Antibody Mutations Against a DUF1476 Domain-Containing Protein

Target, a DUF1476 domain-containing protein from Pseudomonadota: MGRLFEDRERAEELLFARSEEARFLAHCNALRKLAAYAGERRGLDMQATETYAETLISLSVEGHRDAELLEQVRADIAARNDTIDASEMTAVFGRCLASAAEEMRATR
Starting antibody Fv, with heavy-chain residues marked H: and light-chain residues L:, each chain numbered sequentially from 1: VH: EVQLVESGGGLVQPGGSLRLSCAASGFTFSYDVMHWVRQAPGKGLEWVGAISPSSGYTNYADSVKGRFTISADTSKNTAYLQMNSLRAEDTAVYYCARLDVFWFWNVFLYWGQGTLVTVSS VL: DIQMTQSPSSLSASVGDRVTITCRASQVIYEWLAWYQQKPGKAPKLLIYAADNLQSGVPSRFSGSGSGTDFTLTISSLQPEDFATYYCQQNFSSVDTFGQGTKVEIK

Predicted starting complex, target first:
């Protein structure tokens, strides 16, 4: 059992019966939450954080993988003399996905 | 149900060109990334490239860069693989495959039946 | 590109045998690895995602393990329908790569 991915698996379960559009929007929202997490650690203001979120979403829409995006976010955090290892970064994004999936379910 | 159907395979001479089609149904084409994967006779699987239909962004394996072009027509739910400057080593069954960028862990869950391309003098 | 090295390239086994196939990545891919089964004339079928997660509908005799660079697919008790070729695939990067495949044949 891959405990590192438990929150990601829960998000998938919460969205299983939802439309492809709903799942896509939840994933975009998860990327916004990831950008907010990274923005806080990087000391970004609100406008810069929003721009970062739009960048991550644009890359995802272009077909870049979650793992690639997480490595980019880790590198961006590291550039500000802060560190997060790969497994912790994966766990953070798992929580972002689960939170976004819960929010999508709640708005039904 | 999700369905992918490849077409356009055939016999072509080295240096020639061929265009493959992948007709998709059962999902919203614009929310997905469409992939081409090939398999030479008796050999393993080789990823060829991908397109995001919504953005038009493409990516290619080094072995085909500059020779192959992937495009999409969202009004027809169809992706295309334009193959130019074909070589004998391009002989393969060409699959289109769907990678659900969102939730399927970037895995190829849905595949077409394949179309055979033979590059031979 | 990330190279995936699969071993063995083929093996012979009997029904009921435990079968182990290994896959090694040329760089760390963490747990972003999938396993596929392919029978002659058919498209590949997903078995395992994220290194050790069983795809829906796949028998529990299949299991995956590993992280980082070294991964294993195990079939605990080989059945007649399991004679096929198996591929690993890294899906860490947007340039996908597959292992060379392992053909599992009846002894």
């Amino acid at each position: 059992m891959g405990r590192l991915f438990e929150d990601r698996e829960r998000a998938e379960e919460l969205l299983f019966a939802r439309s492809e559009e709903a799942r896509f929007l939840a994933h975009c929202n998860a990327l916004r939450k990831l950008a907010a997490y990274a923005g806080e650690r990087r000391g970004l203001d609100m406008q810069a954080t929003e721009t970062y979120a739009e960048t991550l979403i644009s890359l995802s829409v272009e077909g870049h993988r979650d793992a690639e995006l997480l490595e980019q976010v880790r590198a961006d955090i590291a550039a500000r003399n802060d560190t997060i290892d790969a497994s912790e970064m994966t766990a953070v994004f798992g929580r972002c996905l689960a939170s976004a999936a819960e929010e999508m379910r709640a708005t039904r | 149900e999700v369905q992918l159907v490849e077409s356009g395979g055939g016999l072509v001479q080295p240096g020639g060109s061929l265009r493959l089609s992948c007709a998709a149904s059962g999902f919203t084409f614009s929310y997905d990334v469409m992939h081409w994967v090939r398999q030479a006779p008796g050999k393993g699987l080789e990823w060829v490239g991908a397109i995001s239909p919504s953005s038009g962004y493409t990516n290619y394996a080094d072995s085909v860069k500059g020779r192959f072009t992937i495009s999409a027509d969202t009004s027809k739910n169809t992706a295309y693989l334009q193959m130019n400057s074909l070589r004998a080593e391009d002989t393969a069954v060409y699959y289109c495959a769907r990678l659900d960028v969102f939730w399927f862990w970037n895995v190829f869950l849905y595949w077409g039946q394949g179309t055979l391309v033979t590059v031979s003098s | 590109d990330i190279q995936m090295t699969q071993s063995p390239s083929s093996l012979s086994a009997s029904v009921g045998d435990r079968v182990t196939i290994t896959c090694r990545a040329s760089q760390v891919i963490y747990e972003w690895l999938a396993w596929y089964q392919q029978k002659p004339g058919k498209a590949p079928k997903l078995l395992i995602y994220a290194a050790d997660n069983l795809q829906s509908g796949v028998p529990s005799r299949f299991s995956g393990s590993g992280s980082g660079t070294d991964f294993t697919l195990t079939i605990s008790s080989l059945q007649p329908e399991d004679f096929a070729t198996y591929y690993c695939q890294q899906n860490f990067s947007s340039v996908d790569t597959f292992g060379q495949g392992t053909k599992v044949e009846i002894k």

All structures and binding outcomes here are computed by a structure prediction model; none has been measured in an assay.

1. What happens with L:W32F + L:N91Q? In the parent sequence, L:Trp32 in CDR-L1 packs against target residues Phe5 and Ala67. L:Asn91, in CDR-L3, uses its backbone to hydrogen-bond target Arg65.
Result: The pair is predicted to be strongly deleterious, and the parent sequence stays. The model finds no reliable placement for the variant, so its new contacts cannot be read. One likely factor is that Phe is smaller than Trp and fills less of the space beside Phe5 and Ala67, but the round cannot separate the two mutations.

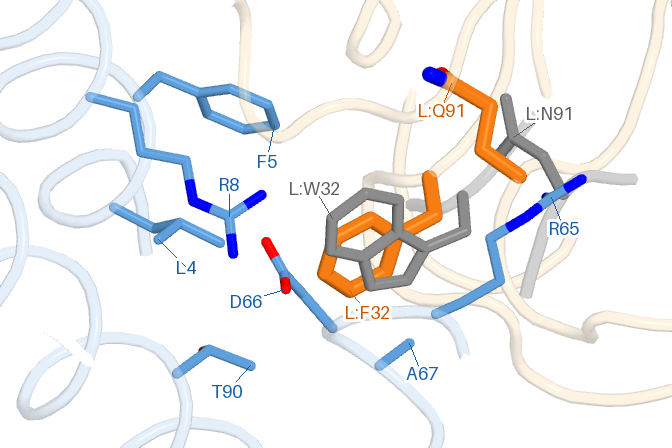
L:W32F and L:N91Q near target residues Phe5, Arg65 and Ala67, with the old side chains gray, the new ones orange and the target blue. Dashes in these pictures mark polar contacts in a single prediction; the description keeps to bonds found in a majority of the models.

2. How does the interface respond to H:Y57A + L:S93D? H:Tyr57 in CDR-H2 packs on target Glu62, while L:Ser93 in CDR-L3 makes a backbone hydrogen bond to target Arg65.
Result: Computed binding goes down by a large margin, and the parent sequence is kept. No trustworthy arrangement of the two proteins emerges. Ala is probably too small to replace the tyrosine ring beside Glu62, though L:S93D may contribute as much or more.

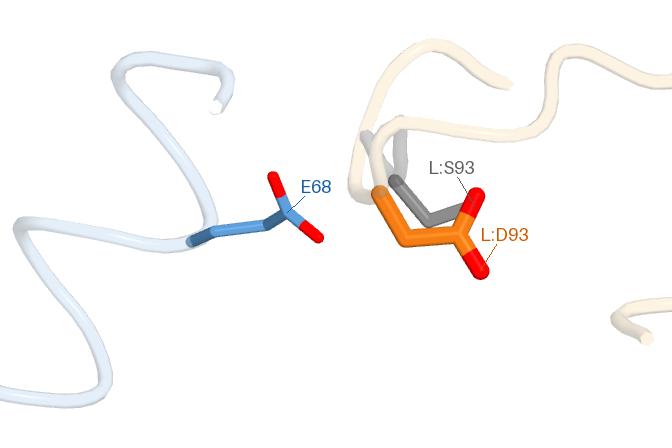
L:S93D, shown with target residue Glu68.

3. Can two neighbors of target Arg65 change together, as H:L99F + H:N106K? Both H:Leu99 and H:Asn106 belong to CDR-H3, and both pack on that arginine.
Result: This is a far poorer predicted binder, so the parent sequence does not change. The predicted complex is too uncertain to assign contacts. Lys carries the same positive charge as Arg65, which may cause repulsion; what H:L99F adds is unknown.

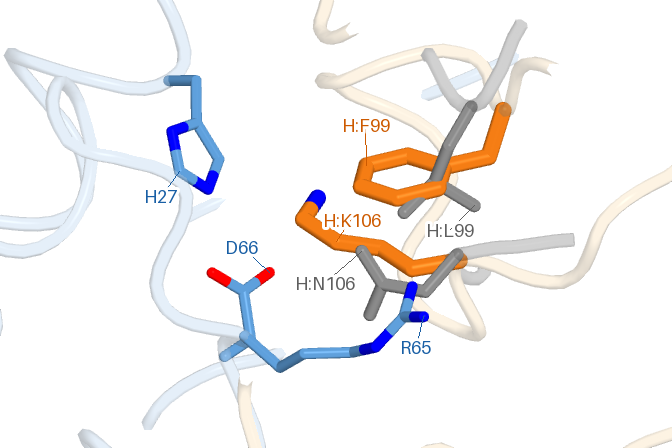
H:N106K and H:L99F, shown with target residues His27, Arg65 and Asp66.

4. What does H:W105L do on its own? H:Trp105, in CDR-H3, packs on target residues Phe5, Arg8 and Glu9, and its side chain hydrogen-bonds target Glu12.
Result: The mutation is predicted to be highly deleterious, and the parent sequence remains in place. The model loses its confident binding arrangement. With only one change, the loss belongs to this position: Leu has neither an aromatic ring nor a side chain able to hydrogen-bond Glu12, which plausibly explains it.

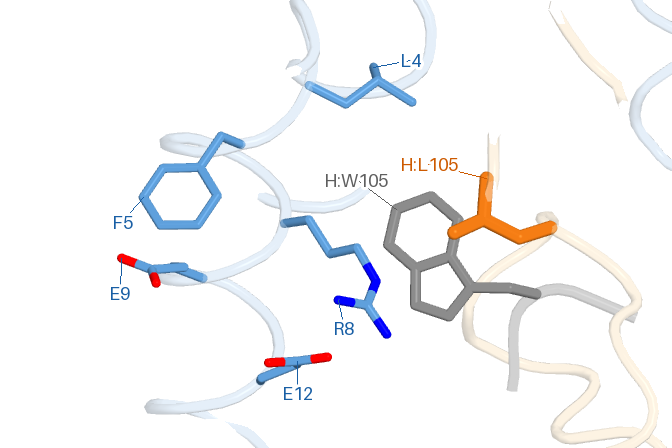
H:W105L, shown with target residues Phe5, Arg8, Glu9 and Glu12.

5. Does a positive charge suit CDR-L1 in L:Y30K + L:N91Q? L:Tyr30 packs on target residues Glu71 and Ala86. L:Asn91 supplies the backbone hydrogen bond to target Arg65.
Result: Predicted binding falls sharply, and the parent sequence carries on unchanged. There is no dependable model from which to read the new contacts. Lys has the opposite charge to Glu71, so charge matching alone does not secure a good outcome here. L:N91Q also appears in round 1, which makes it a suspect but not a proven cause.

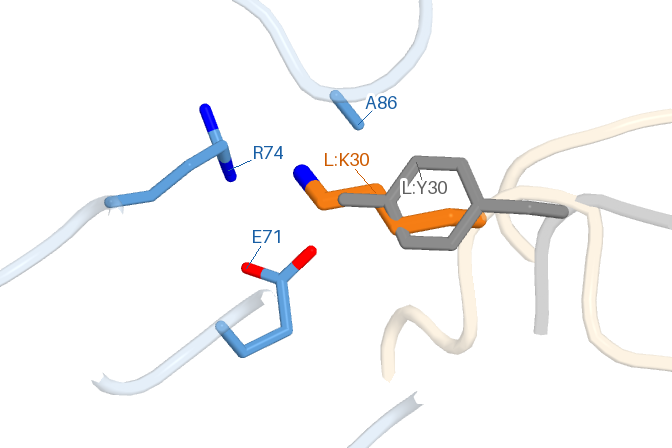
L:Y30K, shown with target residues Glu71, Arg74 and Ala86.

6. What follows from removing two side chains with H:S52G + L:F92G? The side chain of H:Ser52, in CDR-H2, hydrogen-bonds the backbone of target Val61, and the residue also packs on Glu62. L:Phe92, in CDR-L3, packs on target residues Ala67 and Glu71.
Result: The double mutant is a much poorer predicted binder, and the parent sequence holds. The model cannot place it with confidence. Gly has no side chain with which to keep either set of contacts, a probable reason for the drop, but the two losses are not separated here.

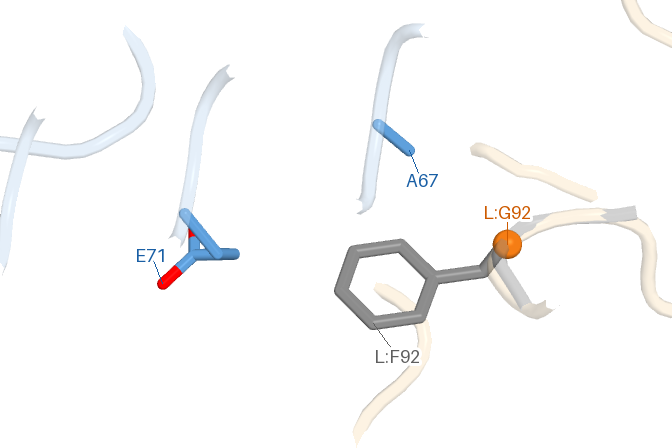
L:F92G, shown with target residues Ala67 and Glu71.

7. Are charged side chains accepted in H:Y57D + L:N91R? H:Tyr57 packs on target Glu62, and L:Asn91 hydrogen-bonds target Arg65 through its backbone.
Result: The combination is predicted to be severely deleterious; the parent sequence is retained. Its interface cannot be modelled reliably. Asp, like the Ala of round 2, lacks the ring that packs on Glu62, which may account for part of the loss. The share due to L:N91R is unresolved.

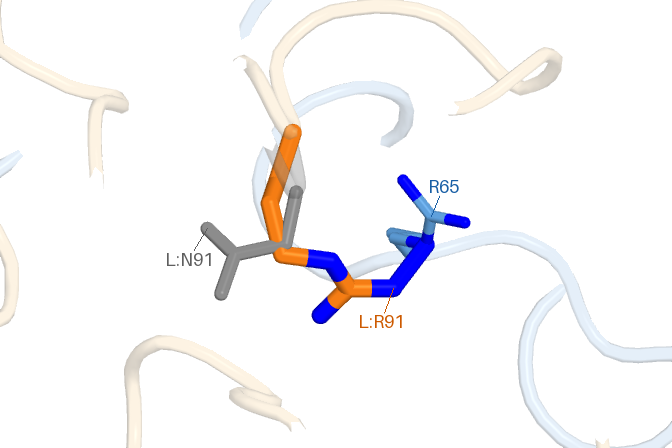
L:N91R, shown with target residue Arg65.

8. What about a positive charge in CDR-H2 and a flexible side chain in CDR-L1, as H:Y57K + L:W32M? H:Tyr57 packs on target Glu62; L:Trp32 packs on target residues Phe5 and Ala67.
Result: Computed binding drops heavily, leaving the parent sequence as it was. No firm set of contacts can be given. Both mutations remove an aromatic ring, a likely common weakness, and the opposite charges of Lys and Glu62 do not visibly compensate.

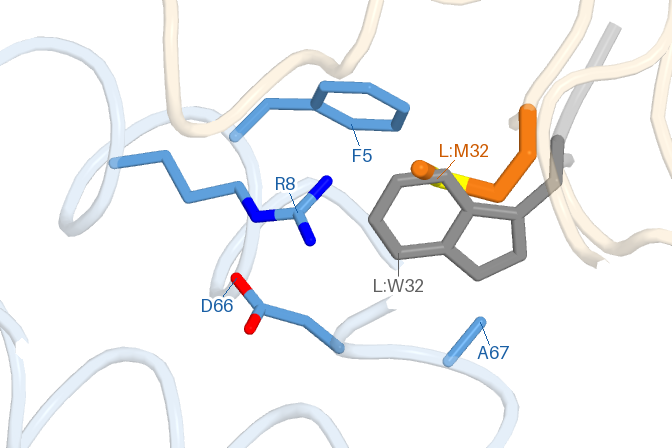
L:W32M, shown with target residues Phe5, Arg8 and Ala67.

9. What does L:F92G do alone? L:Phe92 packs on target residues Ala67 and Glu71, and Gly removes its side chain entirely.
Result: The mutation is predicted to be neutral, and the parent sequence is not replaced. Gly92 only grazes Ala67, and the whole binding arrangement shifts. H:Ser55 gains packing on Glu62 and a side-chain hydrogen bond to that residue's backbone, and H:Tyr57 gains packing on Gly63. In exchange, H:Tyr31 loses Phe24, H:Ser52 loses its packing on Glu62, and H:Leu99 loses Arg65. These gains probably offset the losses. The large drop in round 6 therefore seems to need H:S52G, alone or in combination.

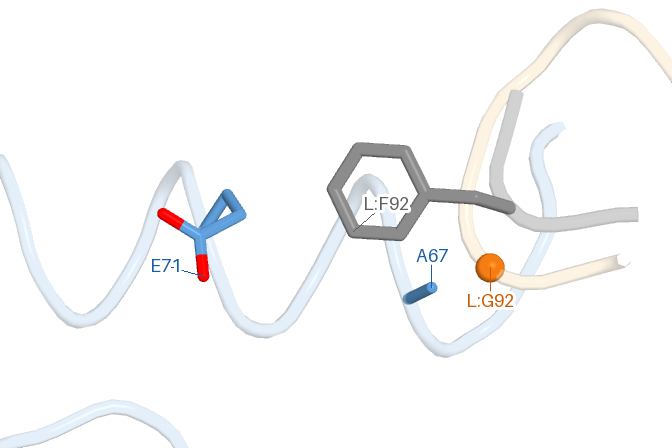
L:F92G as a single mutation, shown with target residues Ala67 and Glu71.

10. Could a negative charge near target Arg65 help, as in H:H35Y + H:N106E? H:His35, in CDR-H1, makes only slight contact with Arg65, while H:Asn106 packs on it.
Result: The pair is predicted to be markedly deleterious, so the parent sequence stands. The model offers no secure view of the new interface. Although Glu is opposite in charge to Arg65, it would also be near the negative Asp66, which may cancel the benefit. H:H35Y could equally be involved.

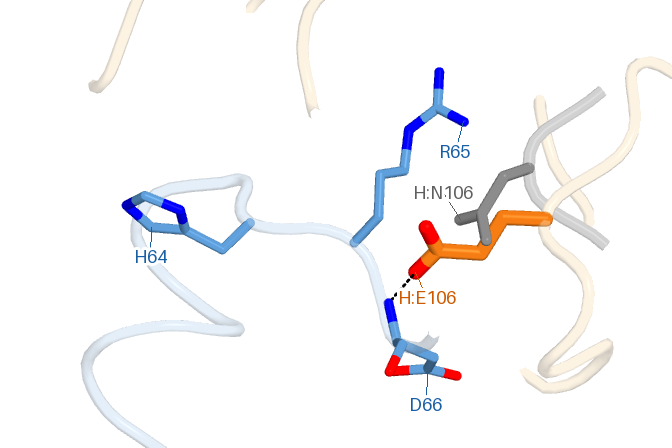
H:N106E, shown with target residues His64, Arg65 and Asp66.

11. What if position 106 keeps its amide but grows longer, in H:N106Q + L:E31H? H:Asn106 packs on target Arg65, and L:Glu31, in CDR-L1, packs on target Phe5.
Result: Together these mutations are predicted to be beneficial, and the double mutant becomes the parent sequence. H:Gln106 packs on Arg65 and Asp66, hydrogen-bonds Arg65 through its backbone, and uses its side chain to hydrogen-bond both the backbone and side chain of Asp66. L:His31 packs on Met1 instead of Phe5. The longer, uncharged amide likely suits this mixed-charge spot, but the gain belongs to the pair.

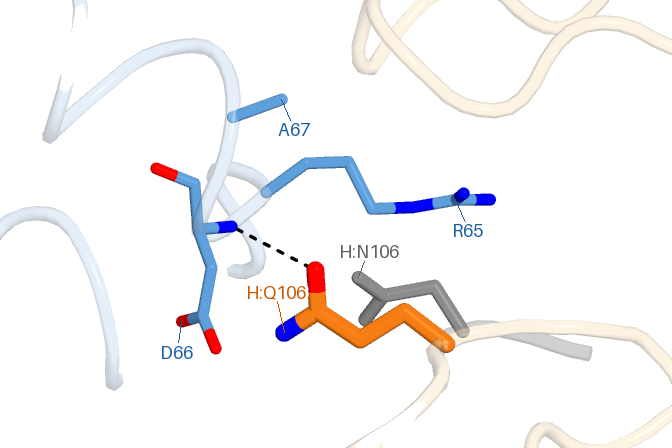
H:N106Q, shown with target residues Arg65 and Asp66.

12. How do H:T28I + L:D96R fare? H:Thr28 in CDR-H1 makes a backbone hydrogen bond to target Glu20. L:Asp96 in CDR-L3 forms a salt bridge with target Arg65.
Result: A far poorer predicted binder results, and the parent sequence from round 11 is kept. The new contacts cannot be determined with confidence. L:D96R swaps an attractive charge pair for two positive charges, a plausible cause of much of the loss, though H:T28I is not tested separately.

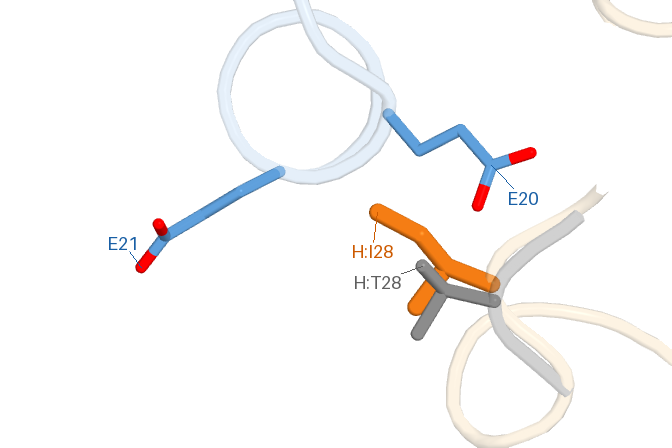
H:T28I laid onto the earlier design's pose, shown with target residues Glu20 and Glu21.

13. Do two conservative changes, H:F27W + L:S93T, alter the interface? H:Phe27, in CDR-H1, packs on target Glu20. L:Ser93 now has only light contact with target residues Arg65 and Glu68.
Result: Computed binding is essentially unchanged, and the parent sequence stays put. H:Trp27 packs on Glu20 as Phe did, and L:Thr93 keeps the same light contacts, while L:Ser94 loses a hydrogen bond to Glu68. Both replacements resemble the originals in character, which probably explains the small effect.

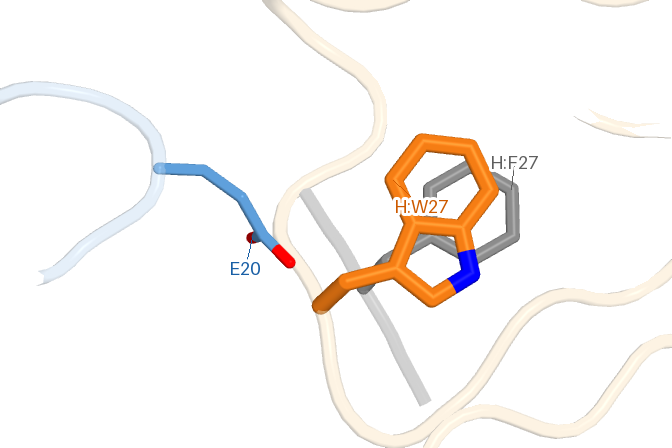
H:F27W, shown with target residue Glu20.

14. What comes of H:V33I + H:F102P? H:Val33, in CDR-H1, has only marginal contact with target Gly63. H:Phe102, in CDR-H3, packs on target residues Glu12, Leu15, Phe16 and Arg23.
Result: The pair is a better predicted binder and becomes the parent sequence. H:Ile33 packs on Gly63, plausibly because it is slightly larger than Val. H:Pro102 keeps only faint contact with Glu12 and Arg23. Elsewhere, L:Tyr30 gains a hydrogen bond to Glu71, but H:Asp100 comes near the like-charged Glu12. Since so much packing is lost at position 102, the contacts do not fully explain the improvement.

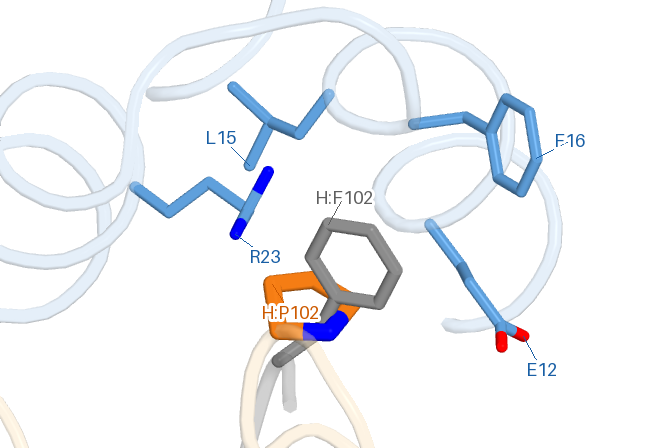
H:F102P, shown with target residues Glu12, Leu15, Phe16 and Arg23.

15. Is there room for a larger polar side chain in L:S94H? L:Ser94, in CDR-L3, hydrogen-bonds target Glu68 through its backbone.
Result: The mutation is predicted to be beneficial, and it is carried forward. L:His94 keeps the backbone hydrogen bond, adds one from its side chain to Glu68, and packs on His64 and Glu68. L:Trp32 also regains packing on Phe5, and H:Asp100 no longer sits near Glu12. H:Tyr31 loses its packing on Glu20, and L:Tyr30 its hydrogen bond to Glu71. The larger, polar ring of His probably drives the gain by reaching more of the target.

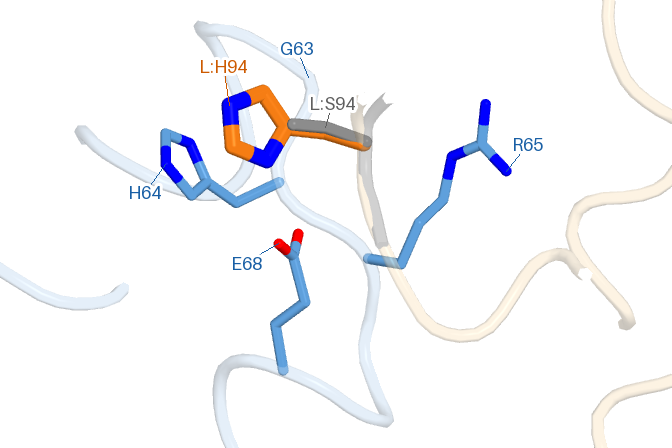
L:S94H, shown with target residues His64 and Glu68.

16. What do two neighboring CDR-L1 changes do, L:Y30Q + L:H31E? L:Tyr30 packs on target residues Glu71 and Ala86, and L:His31 packs on Met1 and Phe5. The second mutation restores the starting residue.
Result: Computed binding goes up, and this double mutant is the new parent sequence. L:Gln30 hydrogen-bonds Glu71, L:Glu31 packs on Leu4 and Phe5, and L:Trp32 gains packing on Arg8. An uncharged polar side chain plausibly suits the position facing Glu71, but the two mutations share the credit.

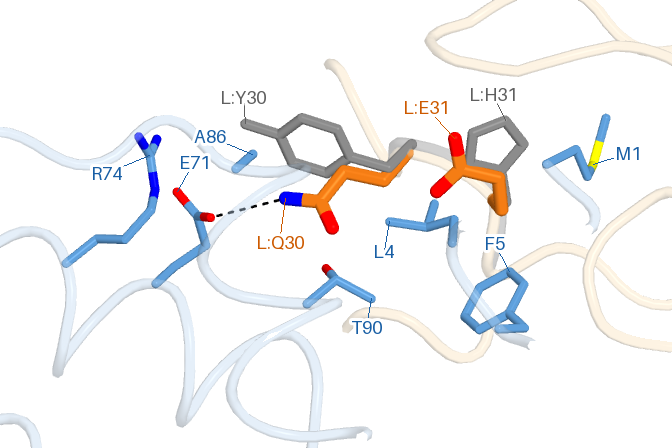
L:Y30Q and L:H31E, shown with target residues Met1, Leu4, Phe5, Glu71 and Ala86.

17. Does CDR-H1 depend on a tyrosine hydroxyl, as tested in H:Y31F + H:H35R? H:Tyr31 hydrogen-bonds target Glu21 and packs on Glu21 and Phe24. H:His35 makes slight contact with target Arg65.
Result: The pair is predicted to be neutral, and the parent sequence remains that of round 16. H:Phe31 keeps the packing but loses the hydrogen bond, and H:Arg35 lies near the like-charged Arg65. H:Gln106 and L:Ser93 each gain a backbone hydrogen bond to Arg65, which may balance those costs.

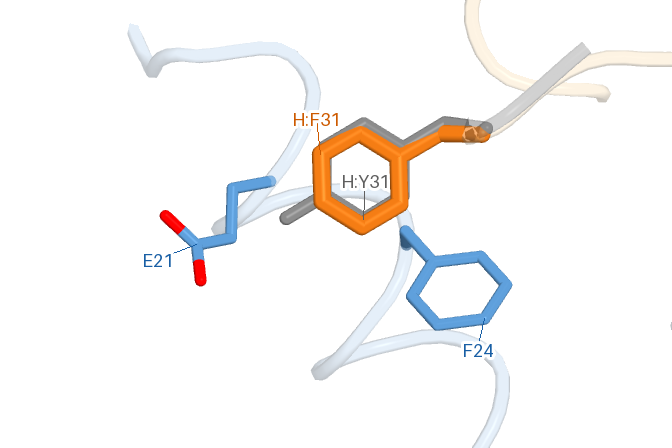
H:Y31F, shown with target residues Glu21 and Phe24.

18. What does L:W32M do alone? In the current parent sequence, L:Trp32 packs on target residues Phe5, Arg8 and Ala67.
Result: The mutation is predicted to be very deleterious, and the parent sequence is unchanged. L:Met32 still packs on Phe5 and Ala67 but loses Arg8, and L:Glu31 loses Leu4. Met lacks the broad aromatic surface of Trp, a likely reason, though the listed contacts look milder than the size of the drop.

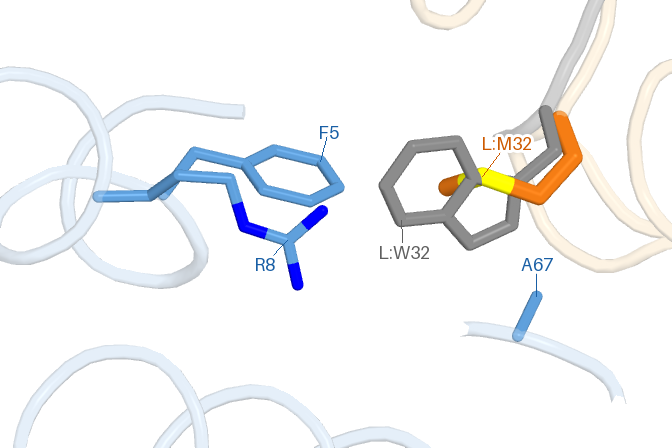
L:W32M, shown with target residues Phe5, Arg8 and Ala67.

The best design is the parent sequence from round 16, a far better predicted binder than the start. It carries H:V33I, H:F102P, H:N106Q, L:Y30Q and L:S94H, with L:Glu31 back to its original identity: VH: EVQLVESGGGLVQPGGSLRLSCAASGFTFSYDIMHWVRQAPGKGLEWVGAISPSSGYTNYADSVKGRFTISADTSKNTAYLQMNSLRAEDTAVYYCARLDVPWFWQVFLYWGQGTLVTVSS VL: DIQMTQSPSSLSASVGDRVTITCRASQVIQEWLAWYQQKPGKAPKLLIYAADNLQSGVPSRFSGSGSGTDFTLTISSLQPEDFATYYCQQNFSHVDTFGQGTKVEIK

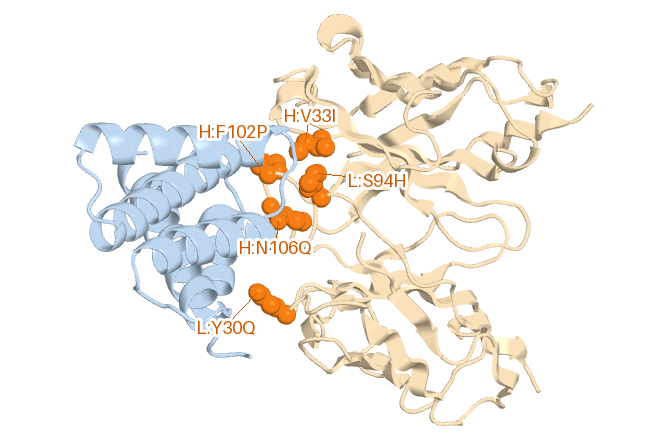
The whole final complex, with the target pale blue, the binder pale orange, and side chains that differ from the start as orange spheres.

What this target wants from a binder

The predictions favor large aromatic side chains around target Phe5 and Arg8. H:Trp105 and L:Trp32 carry this region, and each fails when replaced alone, by Leu and Met respectively. H:Tyr57, beside Glu62, also looks worth keeping: Ala, Asp and Lys all do badly there, though always alongside another mutation.

Around target Arg65 and Asp66, an uncharged amide looks best at H:106. Gln appears in an improved pair, while Lys and Glu appear in failed ones. Keeping L:Asp96 opposite Arg65 is sensible, and L:Asn91 is best left alone, since every pair that changes it fails.

Polar side chains that can hydrogen-bond suit the target's acidic residues: His at L:94 for Glu68, supported by a single mutation, and more tentatively Gln at L:30 for Glu71. H:Ser52, which bonds the backbone of Val61, also merits keeping. Ile at H:33 and Pro at H:102 are favored only as a pair.

Some positions are more forgiving. L:Phe92 tolerates Gly when changed alone, and the paired changes H:F27W + L:S93T and H:Y31F + H:H35R have little effect. The main things to avoid are shrinking the key aromatic residues, placing positive charge against Arg65 at H:106 or L:96, and assuming that an opposite charge will by itself improve a contact.